The starting design was an antibody Fv modelled against a flavin reductase like domain-containing protein from Micromonospora. No experimental measurements were used; all structures and binding effects are computational predictions.

Target sequence: MTQRHAPLKPLWVCTADLLNWPCENAKLELVADYEHDRRHLAVDLTALMRQATDDLTRLYSEPPDPAEMHIRFLGWLRSVRNV

Starting design: VH: QVQLVQSGAEVKKPGASVKVSCKASGYTFTDYIMHWVRQAPGQGLEWVGWIIIDENVAFYAQKFRGRVTMTRDTSISTAYMELSRLRSDDTAVYYCARNLGKVFEGPFAYWGRGTLVTVSS VL: QAVLTQPPSVSGAPGQRVTISCTGSSSNTGRGYKVHWYQQLPGTAPKLLIYGNNKRPSGVPDRFSGSKSGTSASLAITGLQAEDEADYYCQSYDYSYHAAVFGGGTQLTVL

A model of the two together, with the target as the first chain:
Amino acid sequence: MTQRHAPLKPLWVCTADLLNWPCENAKLELVADYEHDRRHLAVDLTALMRQATDDLTRLYSEPPDPAEMHIRFLGWLRSVRNV
Amino acid sequence: QVQLVQSGAEVKKPGASVKVSCKASGYTFTDYIMHWVRQAPGQGLEWVGWIIIDENVAFYAQKFRGRVTMTRDTSISTAYMELSRLRSDDTAVYYCARNLGKVFEGPFAYWGRGTLVTVSS
Amino acid sequence: QAVLTQPPSVSGAPGQRVTISCTGSSSNTGRGYKVHWYQQLPGTAPKLLIYGNNKRPSGVPDRFSGSKSGTSASLAITGLQAEDEADYYCQSYDYSYHAAVFGGGTQLTVL
Repeated sequence: MTQRHAPLKPLWVCTADLLNWPCENAKLELVADYEHDRRHLAVDLTALMRQATDDLTRLYSEPPDPAEMHIRFLGWLRSVRNV
Repeated sequence: QVQLVQSGAEVKKPGASVKVSCKASGYTFTDYIMHWVRQAPGQGLEWVGWIIIDENVAFYAQKFRGRVTMTRDTSISTAYMELSRLRSDDTAVYYCARNLGKVFEGPFAYWGRGTLVTVSS
Repeated sequence: QAVLTQPPSVSGAPGQRVTISCTGSSSNTGRGYKVHWYQQLPGTAPKLLIYGNNKRPSGVPDRFSGSKSGTSASLAITGLQAEDEADYYCQSYDYSYHAAVFGGGTQLTVL
């Protein structure tokens, strides 16, 4: 059974493997999903990062480190080529 | 006055399931997270998992994933913990506990009296 | 995975000061960890004793105090009394695993 690696909100862990989303498999799915719209991938991940930051701030009373969240959601995009 | 009233003691055989209830009163049930903690005889406290009551989203300690389910019924302000495929080392007192405030990382300020689950062949 | 280490037991005579340590592991990823402490009298549920490293809930005597430095926390009990004989647990959180973590517990014996 193929299971999508989607975020489990408000924790933002992967529904399939319980690693922090996006997990490595989620990244592969995102690249495939945005095959014809790669420039929009960064825009959408930025929006998701903001939502995750808001959710985690409510859960933990202290906001997650912005640098760590940026690396987590966007840092891997530097290795994605050919937009 | 916050109160957490738990269901009575259970005796089970290995391989069975048990469902423990925790009825909350004295506060707005859906505004808070509920935790479950167990304690085997003569042992320390072990966190089992938590449920965000409003969202109906639960997250479990890695040790219990695949065997535990946390649910709730908001119409009767009751949280549930079900543990399946029981084995003898699941014998413990199971507590529900609520955080002091609404955030996950707060202390466990309110505790049920515990439910003894005995698993014996 | 976060681990909280406590001594298995401590003892003291009435009137004395005792301390109970709680040391976190380097596997934690959160910053500004808060440590909470619970007292468990025999046959009863745990009771919140100290929260947020050093805050006392209403009804807890001021002879109980907490502190934290780095990954190490301490519960201090001054003016030790016979009714302080109990198990004491520290507790914190692991952000990476969205989990609460308890120390192994410390049995306090009053001599």

Residues are numbered sequentially along each chain, and binder residues are marked VH or VL. The Fv sat across two stretches of the target. On the first, a loop region, VH I52 lay against target P10, VH F59 against target L11 and V13, and the framework residue VH R65 against target L18.

The second stretch, where a target helix runs through L59 into a loop at Y60 and S61, was held mainly by CDR-H3. VH V103 rested on target L59 and S61, VH F104 made a backbone-to-backbone hydrogen bond with L59, and VH E105 hydrogen-bonded to S61. Target Y60 was surrounded by VH F104, VH E105, VL Y95 and VL H98, the last also hydrogen-bonding to it. VH W50 bridged the two stretches at target L11 and L59.

## Mutant 1: VH F104A

The VH F104A mutant seemed, in the prediction, to bind the target more strongly than the starting design. Alanine kept both the backbone hydrogen bond to target L59 and the contact with Y60, while VL Y93 gained packing and a hydrogen bond with that same tyrosine. The phenyl ring had probably crowded the site, and its removal let target Y60 settle against VL. This mutant became the working design.

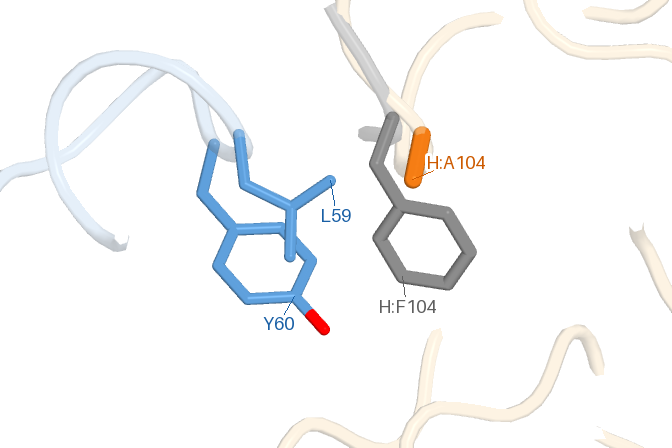
VH F104A beside target L59 and Y60, with the old side chain in gray, the new one in orange and target residues in blue. Dashes in these pictures mark polar contacts in a single prediction; the discussion ignores those that don't recur across predictions.

## Mutant 2: VH V103L

According to the structural model, VH V103L left binding essentially unaffected. In the working design this CDR-H3 valine lay against target L59, Y60 and S61, and leucine met the same three residues. The extra carbon reached no new partner, and valine was retained.

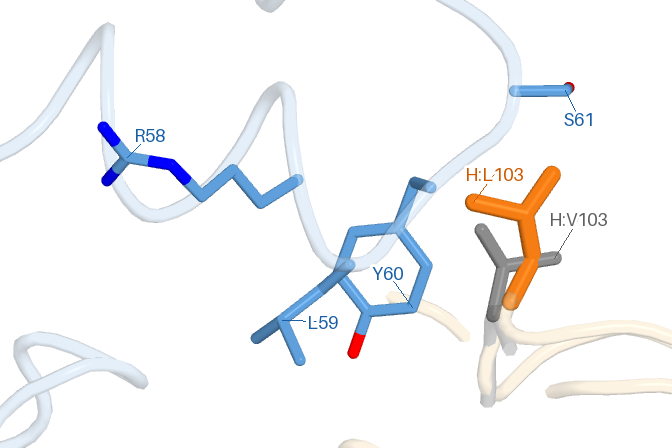
VH V103L with target R58, L59, Y60 and S61.

## Mutant 3: VH A104S

Predicted affinity following VH A104S turned out lower. Serine preserved the backbone hydrogen bond to target L59 but lost the packing on Y60. A hydroxyl is costly to remove from water, and it probably suited the space beside the aromatic ring less well than alanine's methyl group did. The mutation was not kept.

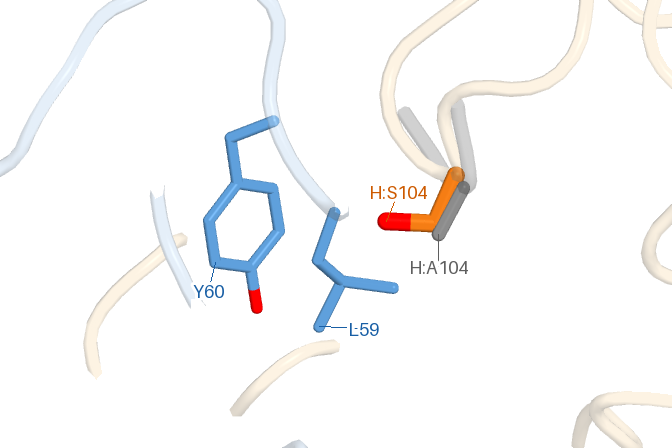
VH A104S with target L59 and Y60.

## Mutant 4: VH I52Y

VH I52Y registered as a large predicted regression from the working design. The CDR-H2 isoleucine had made a nonpolar contact with target P10. The mutant could not be placed on the target with confidence, so its contacts offered no explanation. The much larger ring may simply not have fitted against the target loop. Isoleucine stayed.

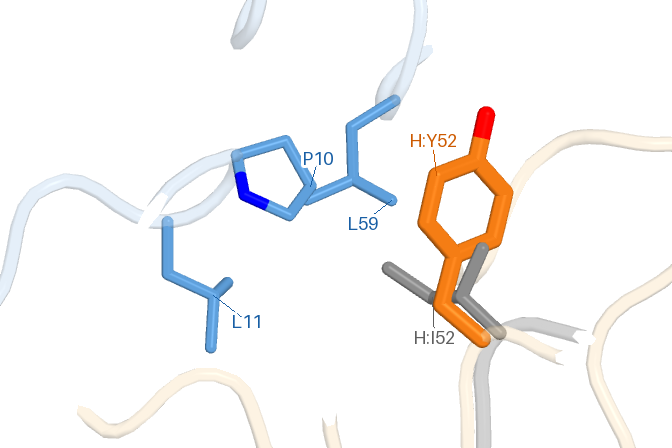
VH I52Y with target P10, L11 and L59.

## Mutant 5: VH V103G

The modelled VH V103G mutant appeared to bind more strongly than the working design. Valine had packed against target L59, Y60 and S61, whereas glycine only grazed them, so added contact did not account for the gain. Since leucine had been no better than valine, a plausible reading is that side-chain packing mattered little here and that glycine's backbone freedom helped CDR-H3 fit the target. The mutation was carried forward alongside VH F104A.

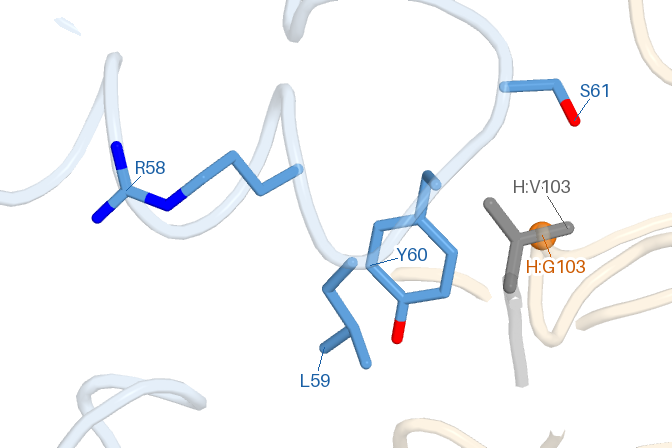
VH V103G with target R58, L59, Y60 and S61.

## Mutant 6: VL Y93N

In the structural model, VL Y93N made no appreciable difference to binding. The CDR-L3 tyrosine had packed against target Y60 and hydrogen-bonded to it, while asparagine held no stable contact. VH E105 also lost its packing and hydrogen bonds with target S61, and VL H98 gained a hydrogen bond to the backbone of target L11. These contacts did not readily explain why the losses cost so little. The working design kept tyrosine.

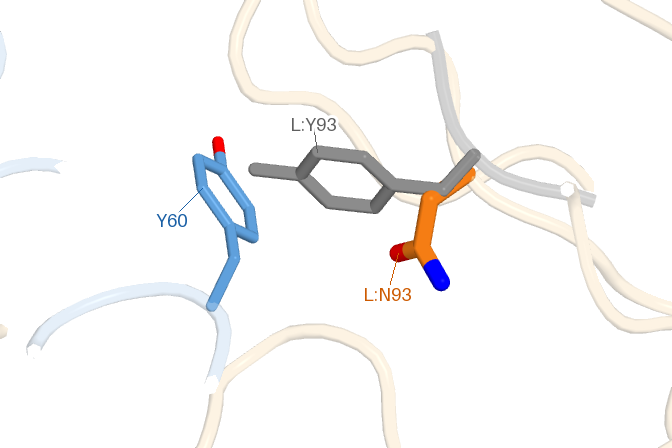
VL Y93N with target Y60.

## Mutant 7: VL G32E

Computed affinity following VL G32E was about the same. This CDR-L1 glycine had only brushed target E62, and glutamate found no lasting partner. The added charge probably remained in solvent, and the mutation was not adopted.

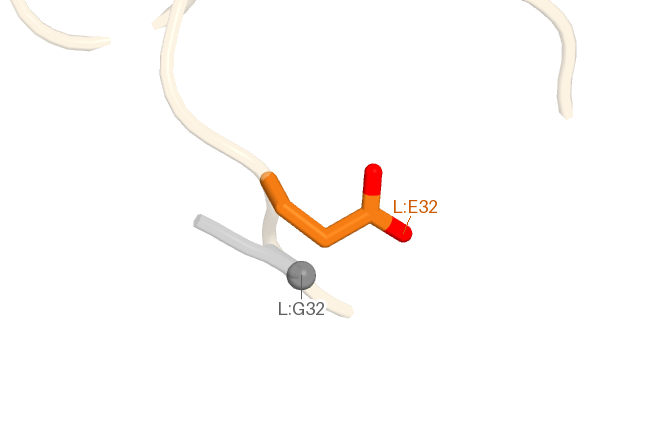
VL G32E, with no target residue near enough to be drawn.

## Mutant 8: VL R31K

VL R31K amounted to no predicted change from the working design. The arginine, also in CDR-L1, had made glancing contact with target E62 and D65, and lysine made none that persisted. Although acidic residues were nearby, neither basic side chain appeared to form a salt bridge that mattered. Arginine was retained.

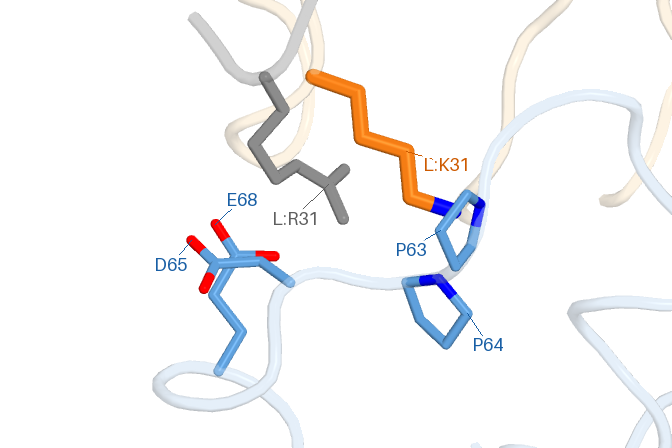
VL R31K with target P63, P64, D65 and E68.

## Mutant 9: VL S96V

The VL S96V mutant seemed, as modelled, to bind about as strongly as the working design. Serine and valine at this CDR-L3 position both only skimmed target N20. So marginal a contact probably could not distinguish a polar side chain from a nonpolar one, and serine stayed.

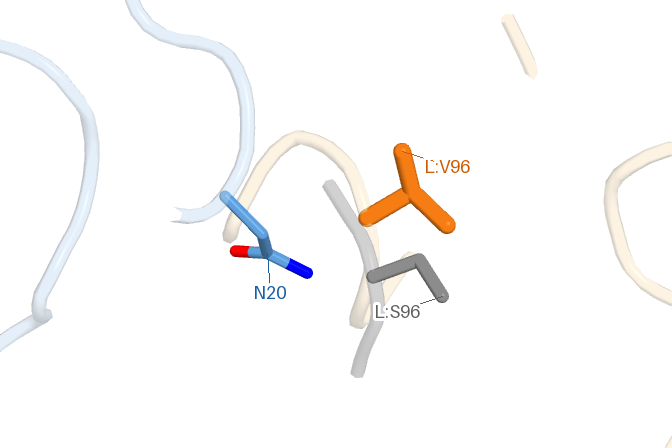
VL S96V with target N20.

## Mutant 10: VH A104I

According to the structural model, VH A104I decreased binding. Isoleucine kept alanine's contacts and added packing on target L59, and VL H98 gained a contact with target V13. However, VH W50 lost its contact with target L59, and VL Y93 lost both its packing and its hydrogen bond with target Y60. As with phenylalanine, bulk here seemed to keep neighbouring residues from closing around the target. Alanine was kept.

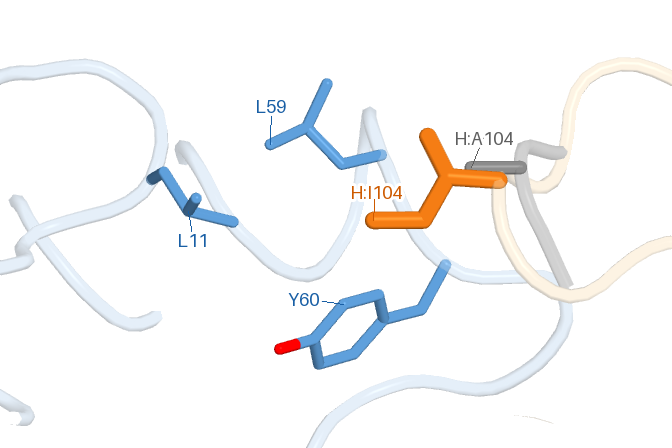
VH A104I with target L11, L59 and Y60.

## Mutant 11: VH E105D

Predicted affinity following VH E105D turned out higher. The CDR-H3 glutamate had lain against target Y60 and S61, hydrogen-bonding to both the backbone and the side chain of S61. Aspartate kept all of this and added a hydrogen bond to the backbone of target E62, while VL K34 and VL Y95 came to rest against that residue. Being one methylene shorter, it probably held its carboxylate where the loop's backbone amides could reach it and let the loop approach VL. The mutation joined VH V103G and F104A in the working design.

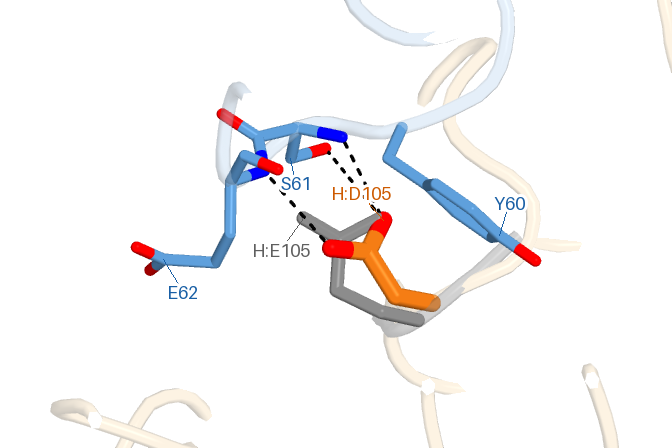
VH E105D with target Y60, S61 and E62.

## Mutant 12: VH D105H

VH D105H was, by prediction, a severe step back from the working design. Histidine still lay against target Y60 but made none of aspartate's hydrogen bonds to S61 and E62. VL K34 lost its contact with target E62, and VL Y93 its hold on target Y60. New hydrogen bonds from the VH G103 backbone to target S61 and from VL Y95 to target N20 did not compensate, nor did packing of VH A104 on target L59. A bulky, largely neutral ring apparently could not replace a compact carboxylate, and aspartate stayed.

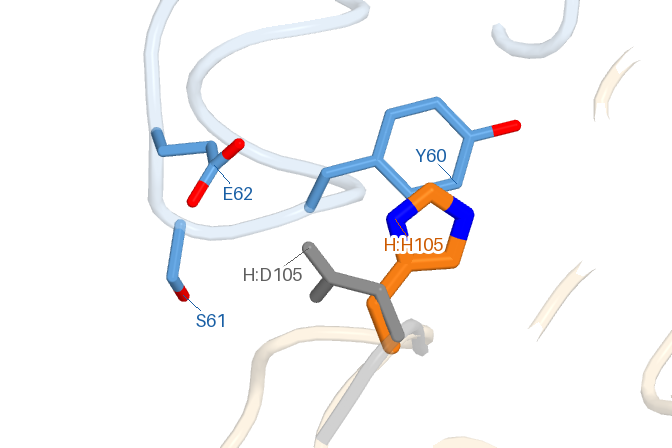
VH D105H with target Y60, S61 and E62.

## Mutant 13: VH W50F

The VH W50F mutant appeared to match the working design in predicted binding. The CDR-H2 tryptophan had spanned target L11 and L59, and the smaller phenylalanine reached only L11. An aromatic ring against that leucine may have been sufficient. The mutation was not carried forward.

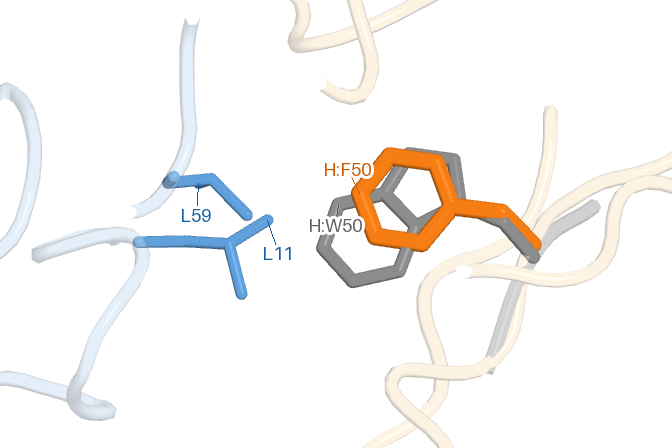
VH W50F with target L11 and L59.

## Mutant 14: VH I33V

The structural model indicated that VH I33V left binding much as it was. This CDR-H1 isoleucine had only just reached target L59, and the shorter valine had no consistent contact. The lost methyl group had presumably contributed little, and isoleucine was retained.

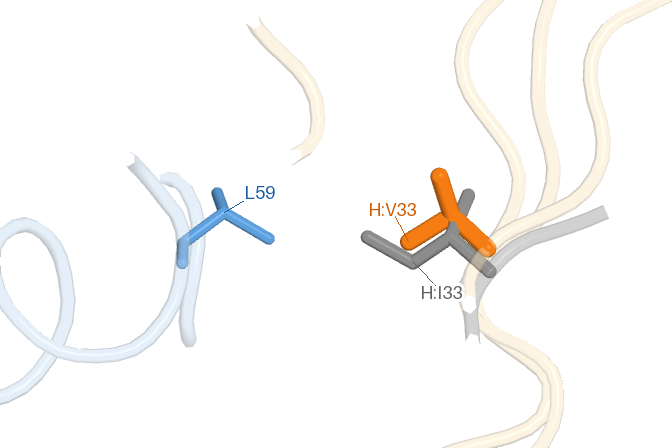
VH I33V with target L59.

## Mutant 15: VH F59M

Computed affinity after VH F59M proved essentially unchanged. In the working design this CDR-H2 phenylalanine lay against target L11 and L18, and methionine kept only L11. As at VH position 50, nonpolar cover for target L11 survived, which may explain the tolerance. Phenylalanine stayed.

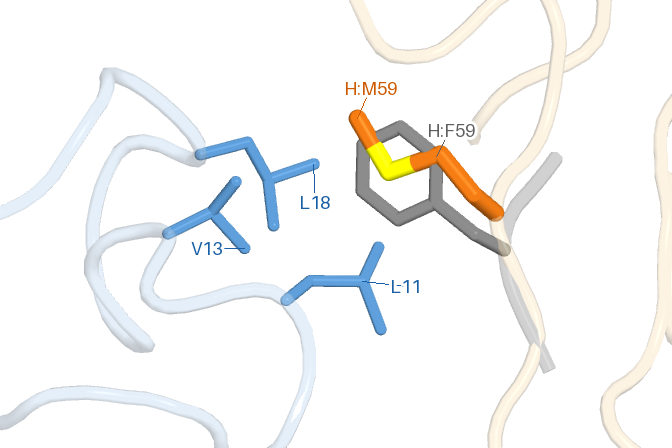
VH F59M with target L11, V13 and L18.

## Mutant 16: VH D105Q

VH D105Q counted as a predicted regression from the working design. Glutamine packed against target Y60 and hydrogen-bonded to its backbone and to E62, but gave up aspartate's contacts with S61 and the E62 backbone. The VH G103 backbone gained a hydrogen bond to target S61, while VL K34 and VL Y95 both lost their packing on target E62. The longer, neutral amide thus found partners but apparently could not hold the loop in the same arrangement. Aspartate was kept.

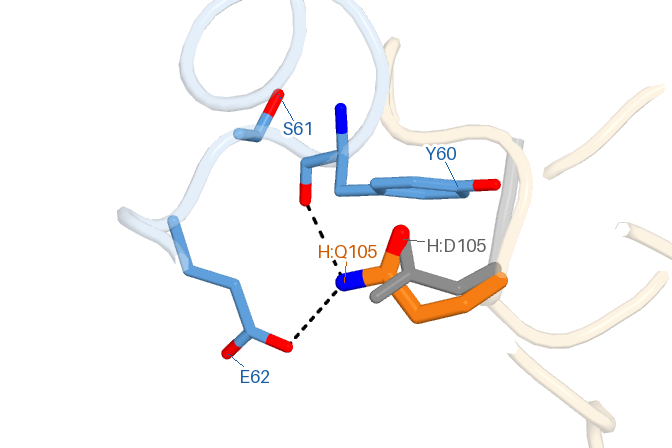
VH D105Q with target Y60, S61 and E62.

## Mutant 17: VL Y93F

In the prediction, the VL Y93F mutant seemed to bind about as well as the working design. Phenylalanine kept the ring contact with target Y60 and, lacking the hydroxyl, lost the hydrogen bond. Together with the asparagine mutant, this suggested that the bond was dispensable. Tyrosine was retained.

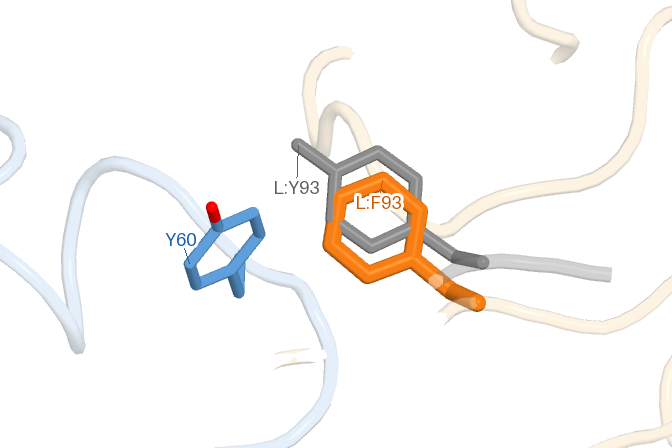
VL Y93F with target Y60.

## Mutant 18: VH V57I

According to the structural model, VH V57I had no real effect on binding. Both side chains at this CDR-H2 position sat at the fringe of target K9, P10 and L11, and the added methyl group produced no firm packing. The mutation was not adopted.

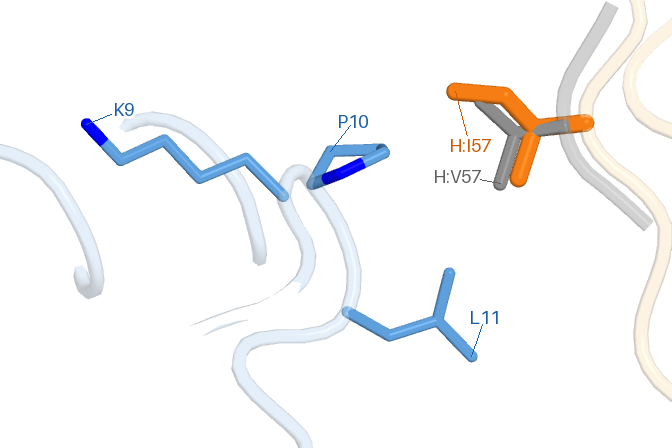
VH V57I with target K9, P10 and L11.

## The best design

The best design of the series carried VH V103G, F104A and E105D, three consecutive mutations in CDR-H3. It was predicted to bind far better than the starting design, although its interface was modelled with only moderate confidence.

Final design: VH: QVQLVQSGAEVKKPGASVKVSCKASGYTFTDYIMHWVRQAPGQGLEWVGWIIIDENVAFYAQKFRGRVTMTRDTSISTAYMELSRLRSDDTAVYYCARNLGKGADGPFAYWGRGTLVTVSS VL: QAVLTQPPSVSGAPGQRVTISCTGSSSNTGRGYKVHWYQQLPGTAPKLLIYGNNKRPSGVPDRFSGSKSGTSASLAITGLQAEDEADYYCQSYDYSYHAAVFGGGTQLTVL

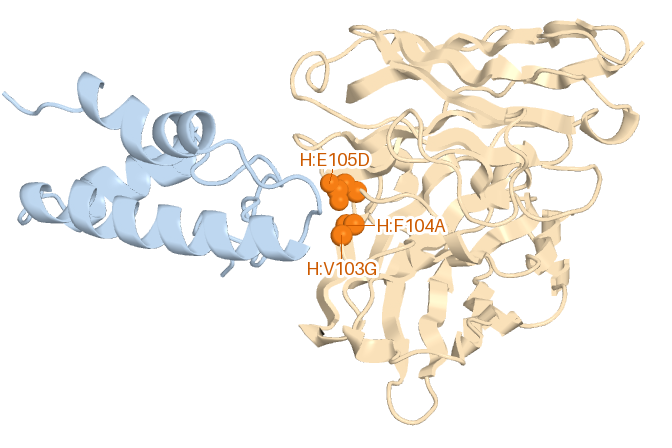
The whole final complex, with the target in pale blue, the binder in pale orange and the side chains that differ from the starting design as orange spheres.

## What the target favored

The predictions favored a compact CDR-H3 fitted closely to the target from L59 to E62. At VH 103, glycine did better than valine, and leucine offered no gain. At VH 104, every variant kept the backbone hydrogen bond to target L59, but small, nonpolar alanine outperformed both polar serine and the bulkier isoleucine and phenylalanine. At VH 105, the preferred side chain was aspartate, whose short carboxylate bonded to target S61 and the backbone of S61 and E62. Glutamate and glutamine were predicted to be weaker, and histidine much weaker.

Around this core, the modelled interface placed nonpolar CDR-H2 side chains over target P10, L11 and L59, with isoleucine preferred at VH 52, tryptophan or phenylalanine accepted at VH 50, and phenylalanine or methionine at VH 59. VL Y93, Y95 and H98 enclosed target Y60, although the first tolerated replacement and the other two were not varied. The mutations tried at the rim, at VH 33 and 57 and VL 31, 32 and 96, made little difference. The predictions argued chiefly against a large ring such as tyrosine at VH 52, bulk or polarity at VH 104, and giving up the short acidic side chain at VH 105.